# Supplementary Note: Sequence Edits in a Nanobody Against the Chaperone CsgH

The target is CsgH, a curli-like amyloid fiber formation chaperone from Noviherbaspirillum; the sequence used may be one domain of it.

Target sequence: MTMTPDADLQVWLDTHANQGQMRIIPYVKSMKDVLLEFRMQVVQQGRGGSSRVSQQGQVHVPAAQAMPLAQVKVGMTDRESCSVELSLRKDGVDAGVYRFDCQEPGRTH

Starting nanobody sequence: QVQLQESGGGLVQPGGSLRLSCAASGRISSSSNASWFRQAPGKEREFVAVALPDGDQTFYADSVQGRFTVSRDDAKNTVYLQMNSLKPEDTAVYYCAIPVRPRDPLAKLYWGQGTQVTVSA

Co-folded model of the target and the binder:
């Protein structure tokens, strides 16, 4: 049986909290060497309104290796929700939009 | 084409330090991520450190956090891995990986031949 490995991306989010700040790190693992273009948005809502932090860039990802794409630091004070939207292009072709909850620290798939 | 040469490995006692270098034979843009990986005998190659493009962010595997520092010298087309407080479990062949033509659909990730680091009493 022959599979088409080009579509096999594993994407997850690691978050780490320290003293009211959260580091948010999207990771990817690909079956092949790929160029990923990413756009990342972190949206937080609370009683004082909402905030949006954006980052974009390009990362070459080696085959079979977990690879961080970015790091965004956000404050956690008085927030009621936290979400991440990660848009990917793989070798110039749209490769999906991934959404994560970041209210609690940890690893999210 | 870009060729990568790692150097700086060797035999060192626990607690010692080494500085690895990854010299490129051709031009590497500042927008390229520079990565270090390692492979111990009988184990899969694992991520060690990366310097991400733009924004000057660096990340480390948990096992080396606080002990290793990745850096680059653009004038020399060279990427470094400063390894401090070395432990026997750091024994491995260390590889650098840097993409060539990062916006080219035919771009390939180039690996060096590796440099051996052995941490033993």
């Amino acid at each position: 049986m022959t599979m088409t490995p080009d579509a096999d991306l594993q994407v997850w989010l690691d978050t780490h909290a320290n003293q009211g700040q959260m580091r948010i790190i999207p990771y990817v693992k690909s079956m092949k060497d790929v160029l990923l273009e990413f756009r990342m948005q972190v949206v937080q809502q609370g009683r004082g309104g909402s905030s949006r932090v954006s980052q974009q860039g390009q990362v070459h990802v080696p085959a079979a290796q977990a690879m961080p794409l970015a790091q965004v630091k956000v404050g956690m004070t008085d927030r009621e929700s936290c979400s991440v939207e990660l848009s990917l292009r793989k070798d110039g072709v749209d490769a999906g939009v991934y959404r994560f909850d970041c209210q609690e620290p940890g690893r999210t798939h | 084409q870009v060729q990568l040469q790692e150097s700086g490995g060797g035999l060192v006692q626990p607690g010692g330090s080494l500085r690895l270098s990854c010299a490129a034979s051709g031009r590497i843009s500042s927008s390229s991520n520079a990565s270090w990986f390692r492979q111990a005998p009988g184990k899969e190659r694992e991520f060690v450190a990366v310097a991400l493009p733009d924004g000057d962010q660096t990340f480390y595997a948990d096992s080396v956090q606080g002990r290793f520092t990745v850096s680059r010298d653009d004038a020399k087309n060279t990427v470094y891995l400063q390894m401090n407080s070395l432990k026997p479990e750091d024994t491995a062949v260390y590889y650098c990986a840097i993409p060539v033509r990062p916006r080219d659909p035919l771009a390939k990730l180039y690996w060096g031949q590796g440099t051996q680091v052995t941490v033993s009493a």

Every structure described here was modelled, and every verdict on binding comes from computed interface scores, not from experiment. Residues are numbered sequentially along each chain.

## 1. S35W

The first candidate carried one edit to the starting design, S35W in CDR1. The binder's Ser35 made only slight contact with the target's Met67. The candidate was far inferior by the score, and the starting design remained the best design so far. No reliable placement of Trp35 against the target emerged. Tryptophan is much larger than serine, so a lack of room at this position is a likely reason.

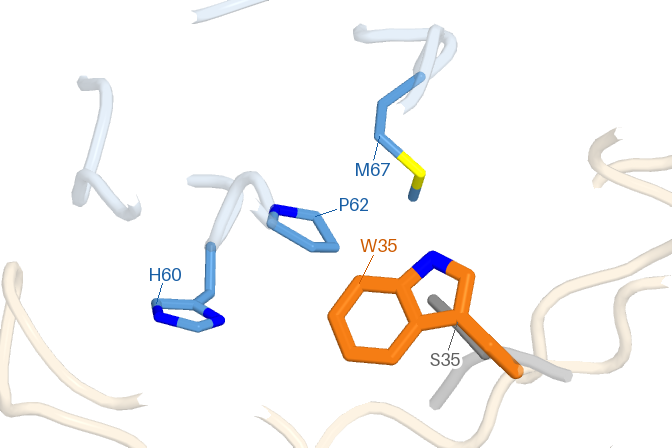
Close-up of S35W, with the old side chain in gray, the new one in orange and the target's His60, Pro62 and Met67 in blue. Dashes in these pictures mark polar contacts in a single prediction; the text goes by what most predictions agree on, which may be fewer bonds.

## 2. N33F and P102R

This candidate, again built on the starting design, combined N33F in CDR1 with P102R in CDR3. The binder's Asn33 packed against the target's Val59, and its side chain hydrogen-bonded to the backbone of His60. Pro102 lightly touched the target's Leu35 and His60. The pair underperformed in silico and was not kept. Neither new side chain settled into a dependable position. Phenylalanine cannot replace the hydrogen bond of the asparagine side chain, which may have contributed, but the two edits were not separated.

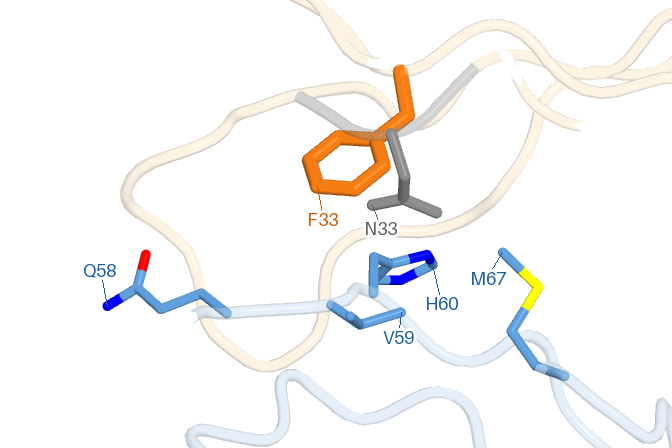
Close-up of N33F, with the target's Gln58, Val59, His60 and Met67.

## 3. L109I

The single edit L109I lay in CDR3, where the binder's Leu109 packed against the target's Asp33 and Pro62. By the score, the candidate was superior to the starting design, and it became the best design so far. Ile109 kept both of those contacts, added packing on His60 and formed a hydrogen bond from its own backbone to Asp33. Elsewhere, the binder's Asp62 gained a salt bridge with the target's Arg23, while Asn33 gave up its packing on Val59. Leucine and isoleucine are equally greasy and similar in size, so the benefit probably came from the difference in side-chain shape.

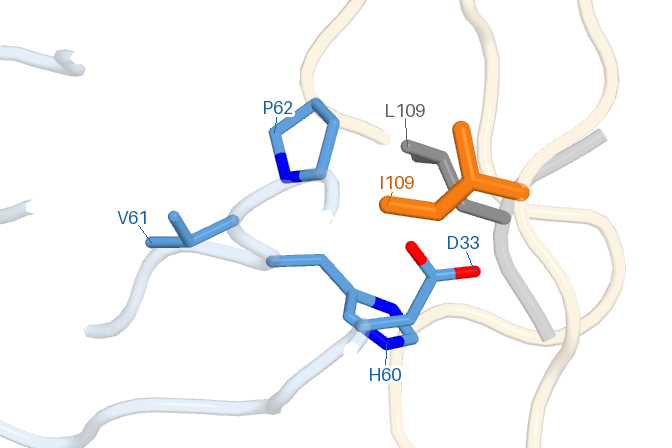
Close-up of L109I, with the target's Asp33, His60, Val61 and Pro62.

## 4. I109P

The same CDR3 position was edited again, this time with I109P. In the best design so far, Ile109 packed on the target's Asp33, His60 and Pro62 and made the backbone hydrogen bond to Asp33. With proline there, the candidate was inferior by the score and was set aside. Pro109 still packed on Asp33 and Pro62, but the contact with His60 and the hydrogen bond were gone, as was the packing of the binder's Arg45 on the target's Gln65. Proline is smaller and more rigid than isoleucine, which probably limited how well it could fill this site.

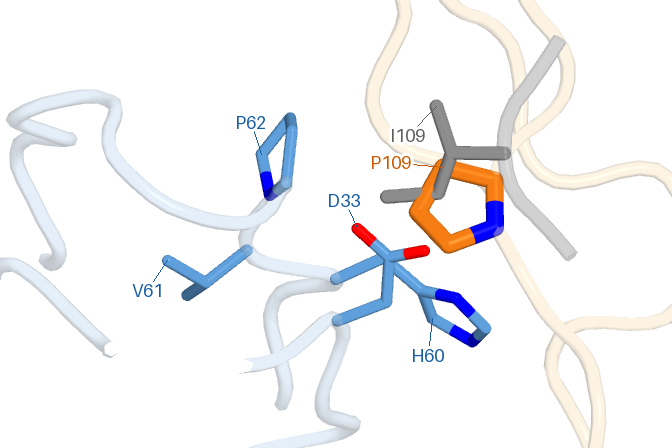
Close-up of I109P, with the target's Asp33, His60, Val61 and Pro62.

## 5. L52I, P99I and P102G

Three edits came together here: L52I in CDR2, and P99I and P102G in CDR3. Leu52 brushed the target's Val59, Pro99 packed on His60, and Pro102 made light contact with Leu35 and His60. The candidate underperformed in silico by a wide margin, leaving the best design so far unchanged. Ile99 packed on both His60 and Pro62, and new contacts formed nearby, including a salt bridge between the binder's Glu44 and the target's Lys29. Ile52 and Gly102, however, had no lasting contact, and Asn33 lost both its packing on His60 and its hydrogen bond to that residue's backbone. The loss of this polar anchor is a plausible reason, though no single edit can be blamed.

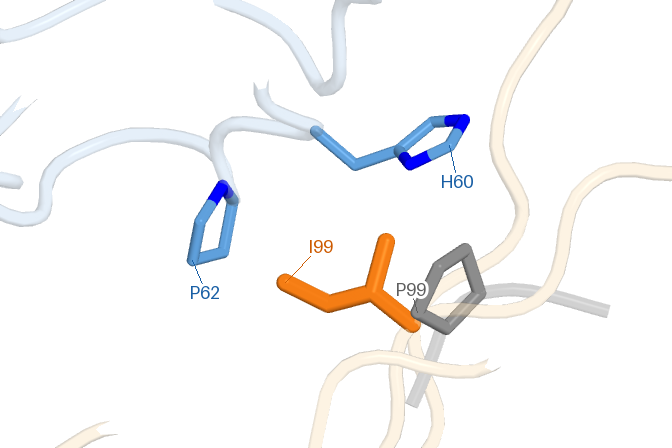
Close-up of P99I, with the target's His60 and Pro62.

## 6. P99I and I109T

P99I returned, now paired with I109T. Pro99 packed on the target's His60, while Ile109 covered Asp33, His60 and Pro62 and held Asp33 through its backbone. Judged by the score, this candidate was inferior, and it was not carried forward. Ile99 kept the contact with His60. Thr109 kept the backbone hydrogen bond and added another to Asp33, yet packed only on Pro62, and the binder shifted on the target. Threonine is smaller and more polar than isoleucine, so lost greasy cover may have outweighed the extra hydrogen bond; the contribution of P99I remains unknown.

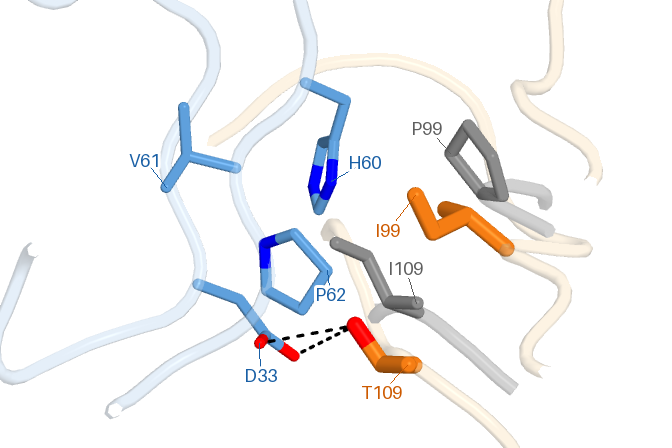
Close-up of I109T and P99I, with the target's Asp33, His60, Val61 and Pro62.

## 7. L52S and F59Y

Both edits fell in CDR2. Leu52 made slight contact with the target's Val59, and Phe59 packed on Gln71. The candidate was inferior to the best design so far by the score, and was dropped. Tyr59 actually gained contacts, packing on Ile25, Pro68 and Gln71 and hydrogen-bonding to Tyr27, whereas Ser52 only grazed Gln55. The binder also shifted: its CDR1 formed new hydrogen bonds to the target's Gln58, but Asn33 let go of His60. Serine offers far less greasy surface than leucine, which may have mattered, but the pairing hides the effect of each edit.

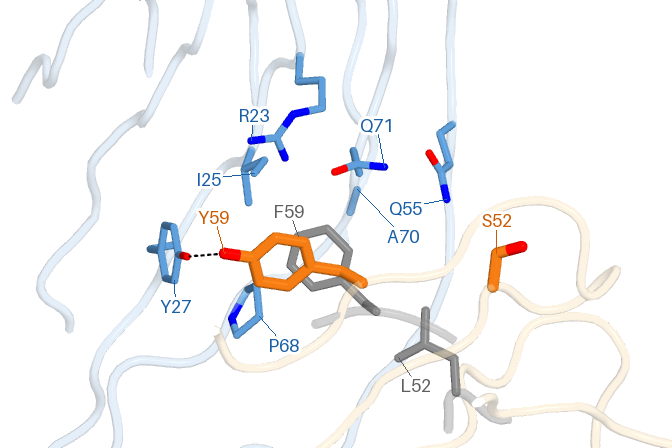
Close-up of F59Y and L52S, with the target's Arg23, Ile25, Tyr27, Gln55, Pro68, Ala70 and Gln71.

## 8. P102S

P102S was tested alone in CDR3, where Pro102 lightly touched the target's Leu35 and His60. The candidate underperformed in silico, and the best design so far stood. Ser102 had no lasting contact with the target. Losses also appeared at neighboring positions: Asn33 no longer packed on His60, Pro105 no longer packed on Asp91, and Ile109 lost its backbone hydrogen bond to Asp33. Serine is more flexible than proline, so a less settled loop is one possible reason.

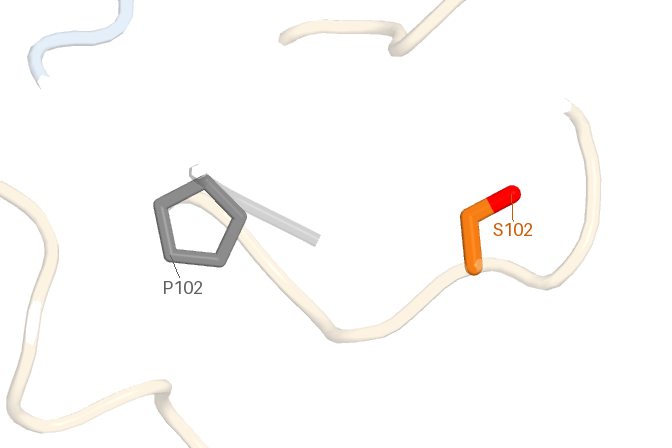
Close-up of P102S, with the old binder laid onto the new pose; no target residue is close enough to be drawn.

## 9. R103S

The next edit, R103S, was also in CDR3. Arg103 made only a faint contact with the target's Leu35. By the score the candidate was level with the best design so far, which was retained. Ser103 made no lasting contact, while the backbone of the adjacent Pro102 gained a hydrogen bond to His60. Since the long, charged arginine had so little contact to lose, its removal was probably of small consequence.

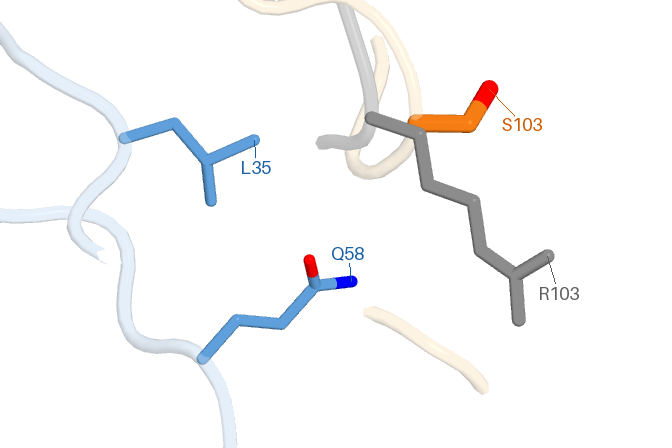
Close-up of R103S, with the target's Leu35 and Gln58.

## 10. R103G, A107P and I109V

This candidate changed three CDR3 positions. Arg103 had its faint contact with the target's Leu35, Ala107 lightly touched Asp33 and His60, and Ile109 packed on Asp33, His60 and Pro62 with its backbone hydrogen bond to Asp33. The combination was inferior by the score and was not adopted. The binder took up a different pose, in which Val109 packed on Leu35 and His60, Pro107 made slight contact with Leu35 and Glu37, and Gly103 touched nothing steadily. Valine is smaller than isoleucine, which may have weakened the hold at position 109, but the edits cannot be told apart.

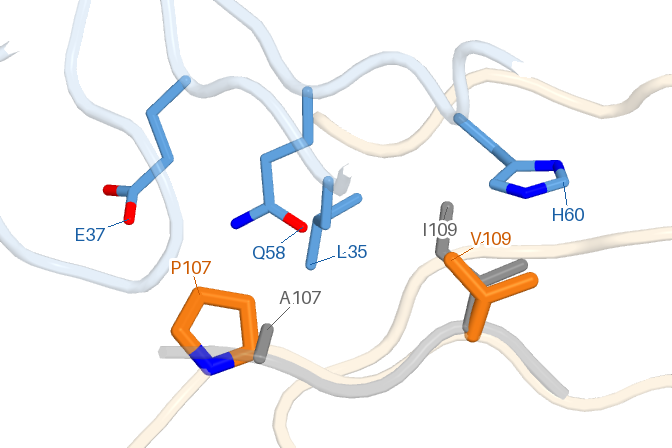
Close-up of I109V and A107P, with the old binder laid onto the new pose and the target's Leu35, Glu37, Gln58 and His60.

## 11. F59R

In CDR2, F59R replaced the phenylalanine that packed on the target's Gln71. The candidate neither outperformed nor underperformed the best design so far in silico, and the phenylalanine stayed. Arg59 packed on Ala70 instead. Asn33 gained a hydrogen bond to His60, while Pro105 lost its packing on Asp91. That a charged side chain could stand in for an aromatic one suggests the phenylalanine was contributing little in this pose.

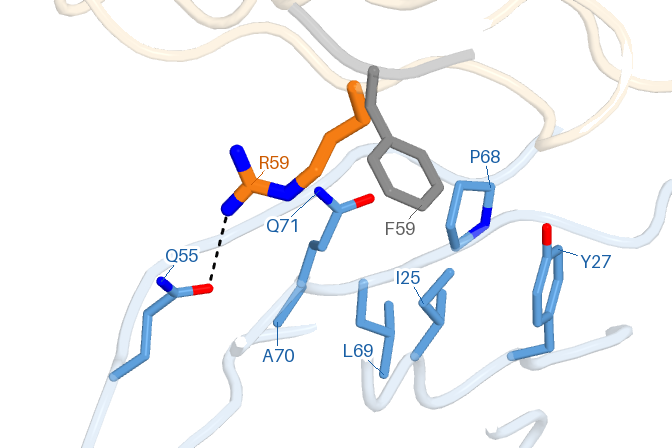
Close-up of F59R, with the target's Ile25, Tyr27, Gln55, Pro68, Leu69, Ala70 and Gln71.

## 12. N33D, P102T and R103D

N33D in CDR1 was joined by P102T and R103D in CDR3. Asn33 packed on the target's His60 and hydrogen-bonded to its backbone; Pro102 and Arg103 made only light contacts, the former with Leu35 and His60, the latter with Leu35. The candidate underperformed in silico and was not kept. The binder's Asp33 was well engaged, packing on Val59 and hydrogen-bonding to Gln58 and His60, but Thr102 and Asp103 found no steady partner. The pose shifted, and the salt bridge between the binder's Asp62 and the target's Arg23 disappeared. Losing that pairing of opposite charges may have hurt, although the contacts do not settle which edit was responsible.

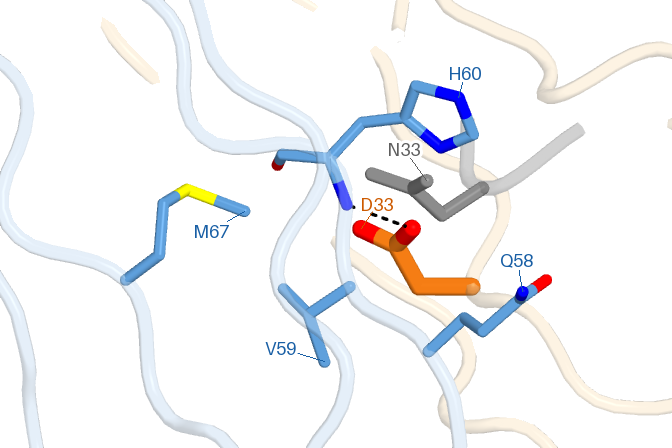
Close-up of N33D, with the target's Gln58, Val59, His60 and Met67.

## 13. F59V and P105Y

This candidate paired F59V in CDR2 with P105Y in CDR3. Phe59 packed on the target's Gln71, and Pro105 on Asp91. The result was far superior by the score, and the candidate became the best design so far. The binder's Val59 packed on Ile25, Pro68 and Gln71, while Tyr105 made no lasting contact. Asn33 regained packing on the target's Val59, and the binder's Gln65 now packed on Arg23. A compact, greasy side chain seems to suit the surface around Ile25 and Pro68, but P105Y was never tested separately and may have helped indirectly.

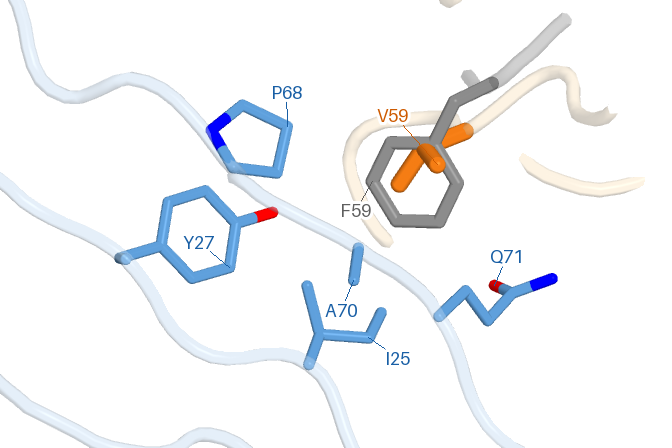
Close-up of F59V, with the target's Ile25, Tyr27, Pro68, Ala70 and Gln71.

## 14. L52F, V59I and P102R

Built on that design, the next candidate carried L52F and V59I in CDR2 and P102R in CDR3. Leu52 lightly touched the target's Val59, Leu69 and Ala70; the binder's Val59 packed on Ile25, Pro68 and Gln71; Pro102 no longer had a steady contact. The trio outperformed its parent in silico and became the best design so far. Phe52 packed on the target's Val59, and Ile59 on Pro68, Ala70 and Gln71, while Arg102 remained without a lasting contact. The larger greasy side chains in CDR2 probably covered the target better, though the share of each edit is unresolved.

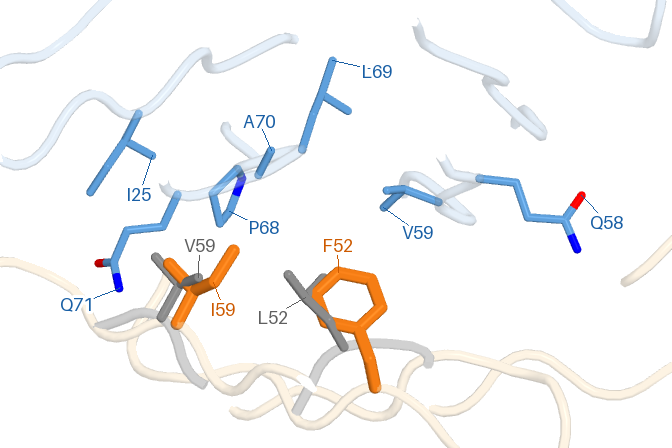
Close-up of V59I and L52F, with the target's Ile25, Gln58, Val59, Pro68, Leu69, Ala70 and Gln71.

## 15. Q57S, I59F and I109V

Q57S and I59F in CDR2 were combined with I109V in CDR3. Gln57 hydrogen-bonded to the target's Gln55 and, through its side chain, to the backbone of Gln71. Ile59 packed on Pro68, Ala70 and Gln71, and Ile109 on Asp33, His60, Val61 and Pro62. The candidate was far inferior by the score, so the best design so far was unchanged. Ser57 merely grazed Gln71, Phe59 packed on Ile25, Tyr27 and Pro68, and Val109 kept only Asp33 and His60. The pose shifted and Asn33 lost its hold on His60. Serine is shorter than glutamine and probably could not span the same distance, but the other edits may have added to the damage.

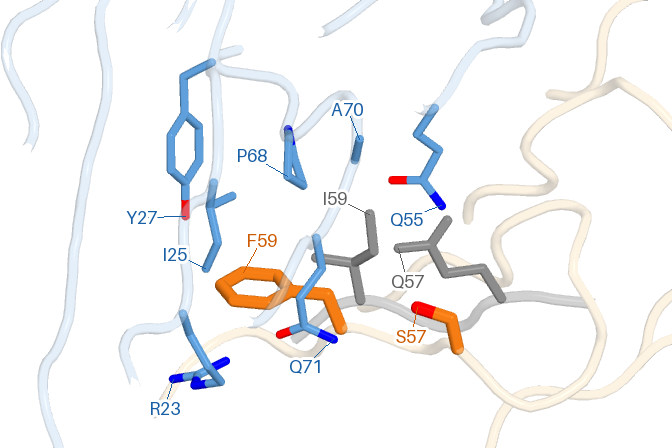
Close-up of I59F and Q57S, with the target's Arg23, Ile25, Tyr27, Gln55, Pro68, Ala70 and Gln71.

## 16. S35Y, Q57L and P99Q

The last candidate joined S35Y in CDR1, Q57L in CDR2 and P99Q in CDR3. Ser35 lightly touched the target's Met67, Gln57 made its hydrogen bonds to Gln55 and the backbone of Gln71, and Pro99 packed on His60. It underperformed in silico by a large margin and was rejected. Tyr35 packed on Met67 and Leu57 on Gln71, but Gln99 made only slight contact with Gln58 and Val59. The pose shifted, and Asn33 lost its contacts with Val59 and His60. Leucine cannot form the side-chain hydrogen bonds that glutamine made, a likely part of the loss, though not one that can be isolated.

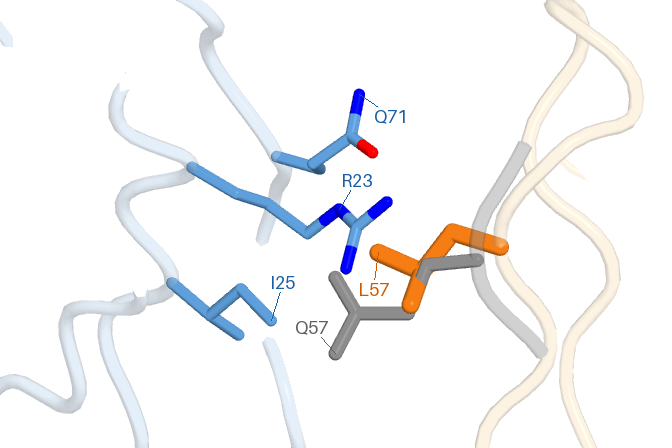
Close-up of Q57L, with the old binder laid onto the new pose and the target's Arg23, Ile25 and Gln71.

## The final design

The best design overall was the candidate from trial 14, carrying L52F, F59I, P102R, P105Y and L109I relative to the start. It was far superior to the starting design by the score, with a confidently modelled interface.

Final nanobody sequence: QVQLQESGGGLVQPGGSLRLSCAASGRISSSSNASWFRQAPGKEREFVAVAFPDGDQTIYADSVQGRFTVSRDDAKNTVYLQMNSLKPEDTAVYYCAIPVRRRDYLAKIYWGQGTQVTVSA

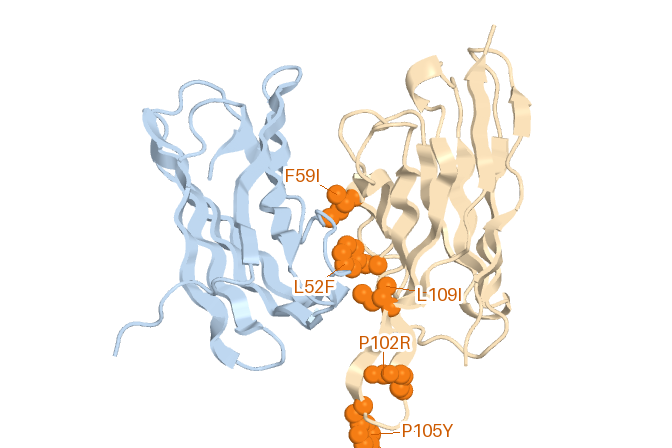
The whole final complex, with the target in pale blue, the binder in pale orange and the side chains that differ from the start as orange spheres.

## What this target wants from a binder

The predictions favor greasy side chains of the right size, held in place by a few polar anchors. At position 109, facing the target's Asp33, His60 and Pro62, isoleucine was favored: it beat leucine and proline in single edits, and threonine and valine appeared only in losing combinations. At position 59, near Pro68 and Gln71, valine and then isoleucine arrived in improving candidates, arginine merely equaled phenylalanine, and a return to phenylalanine was part of a large loss. Phenylalanine at position 52 came with a gain, while isoleucine and serine there came with losses, always alongside other edits.

Two polar positions appear worth keeping. Asn33 reaches the backbone of His60, and Gln57 reaches Gln55 and the backbone of Gln71; every candidate that replaced either one lost, though never through a single edit. The salt bridge from the binder's Asp62 to the target's Arg23 is a further expected asset that was not tested directly.

Position 35 is best kept small: tryptophan alone was heavily penalized, and tyrosine appeared in another large loss. Pro99 is a cautious choice to retain, since its replacements appeared only in losing combinations. Position 102 depends on context, as serine alone did worse but arginine featured in both a losing and a winning candidate. Position 103 tolerated serine and offers little to gain. Tyr105 belongs to the best design, but its contacts do not explain why.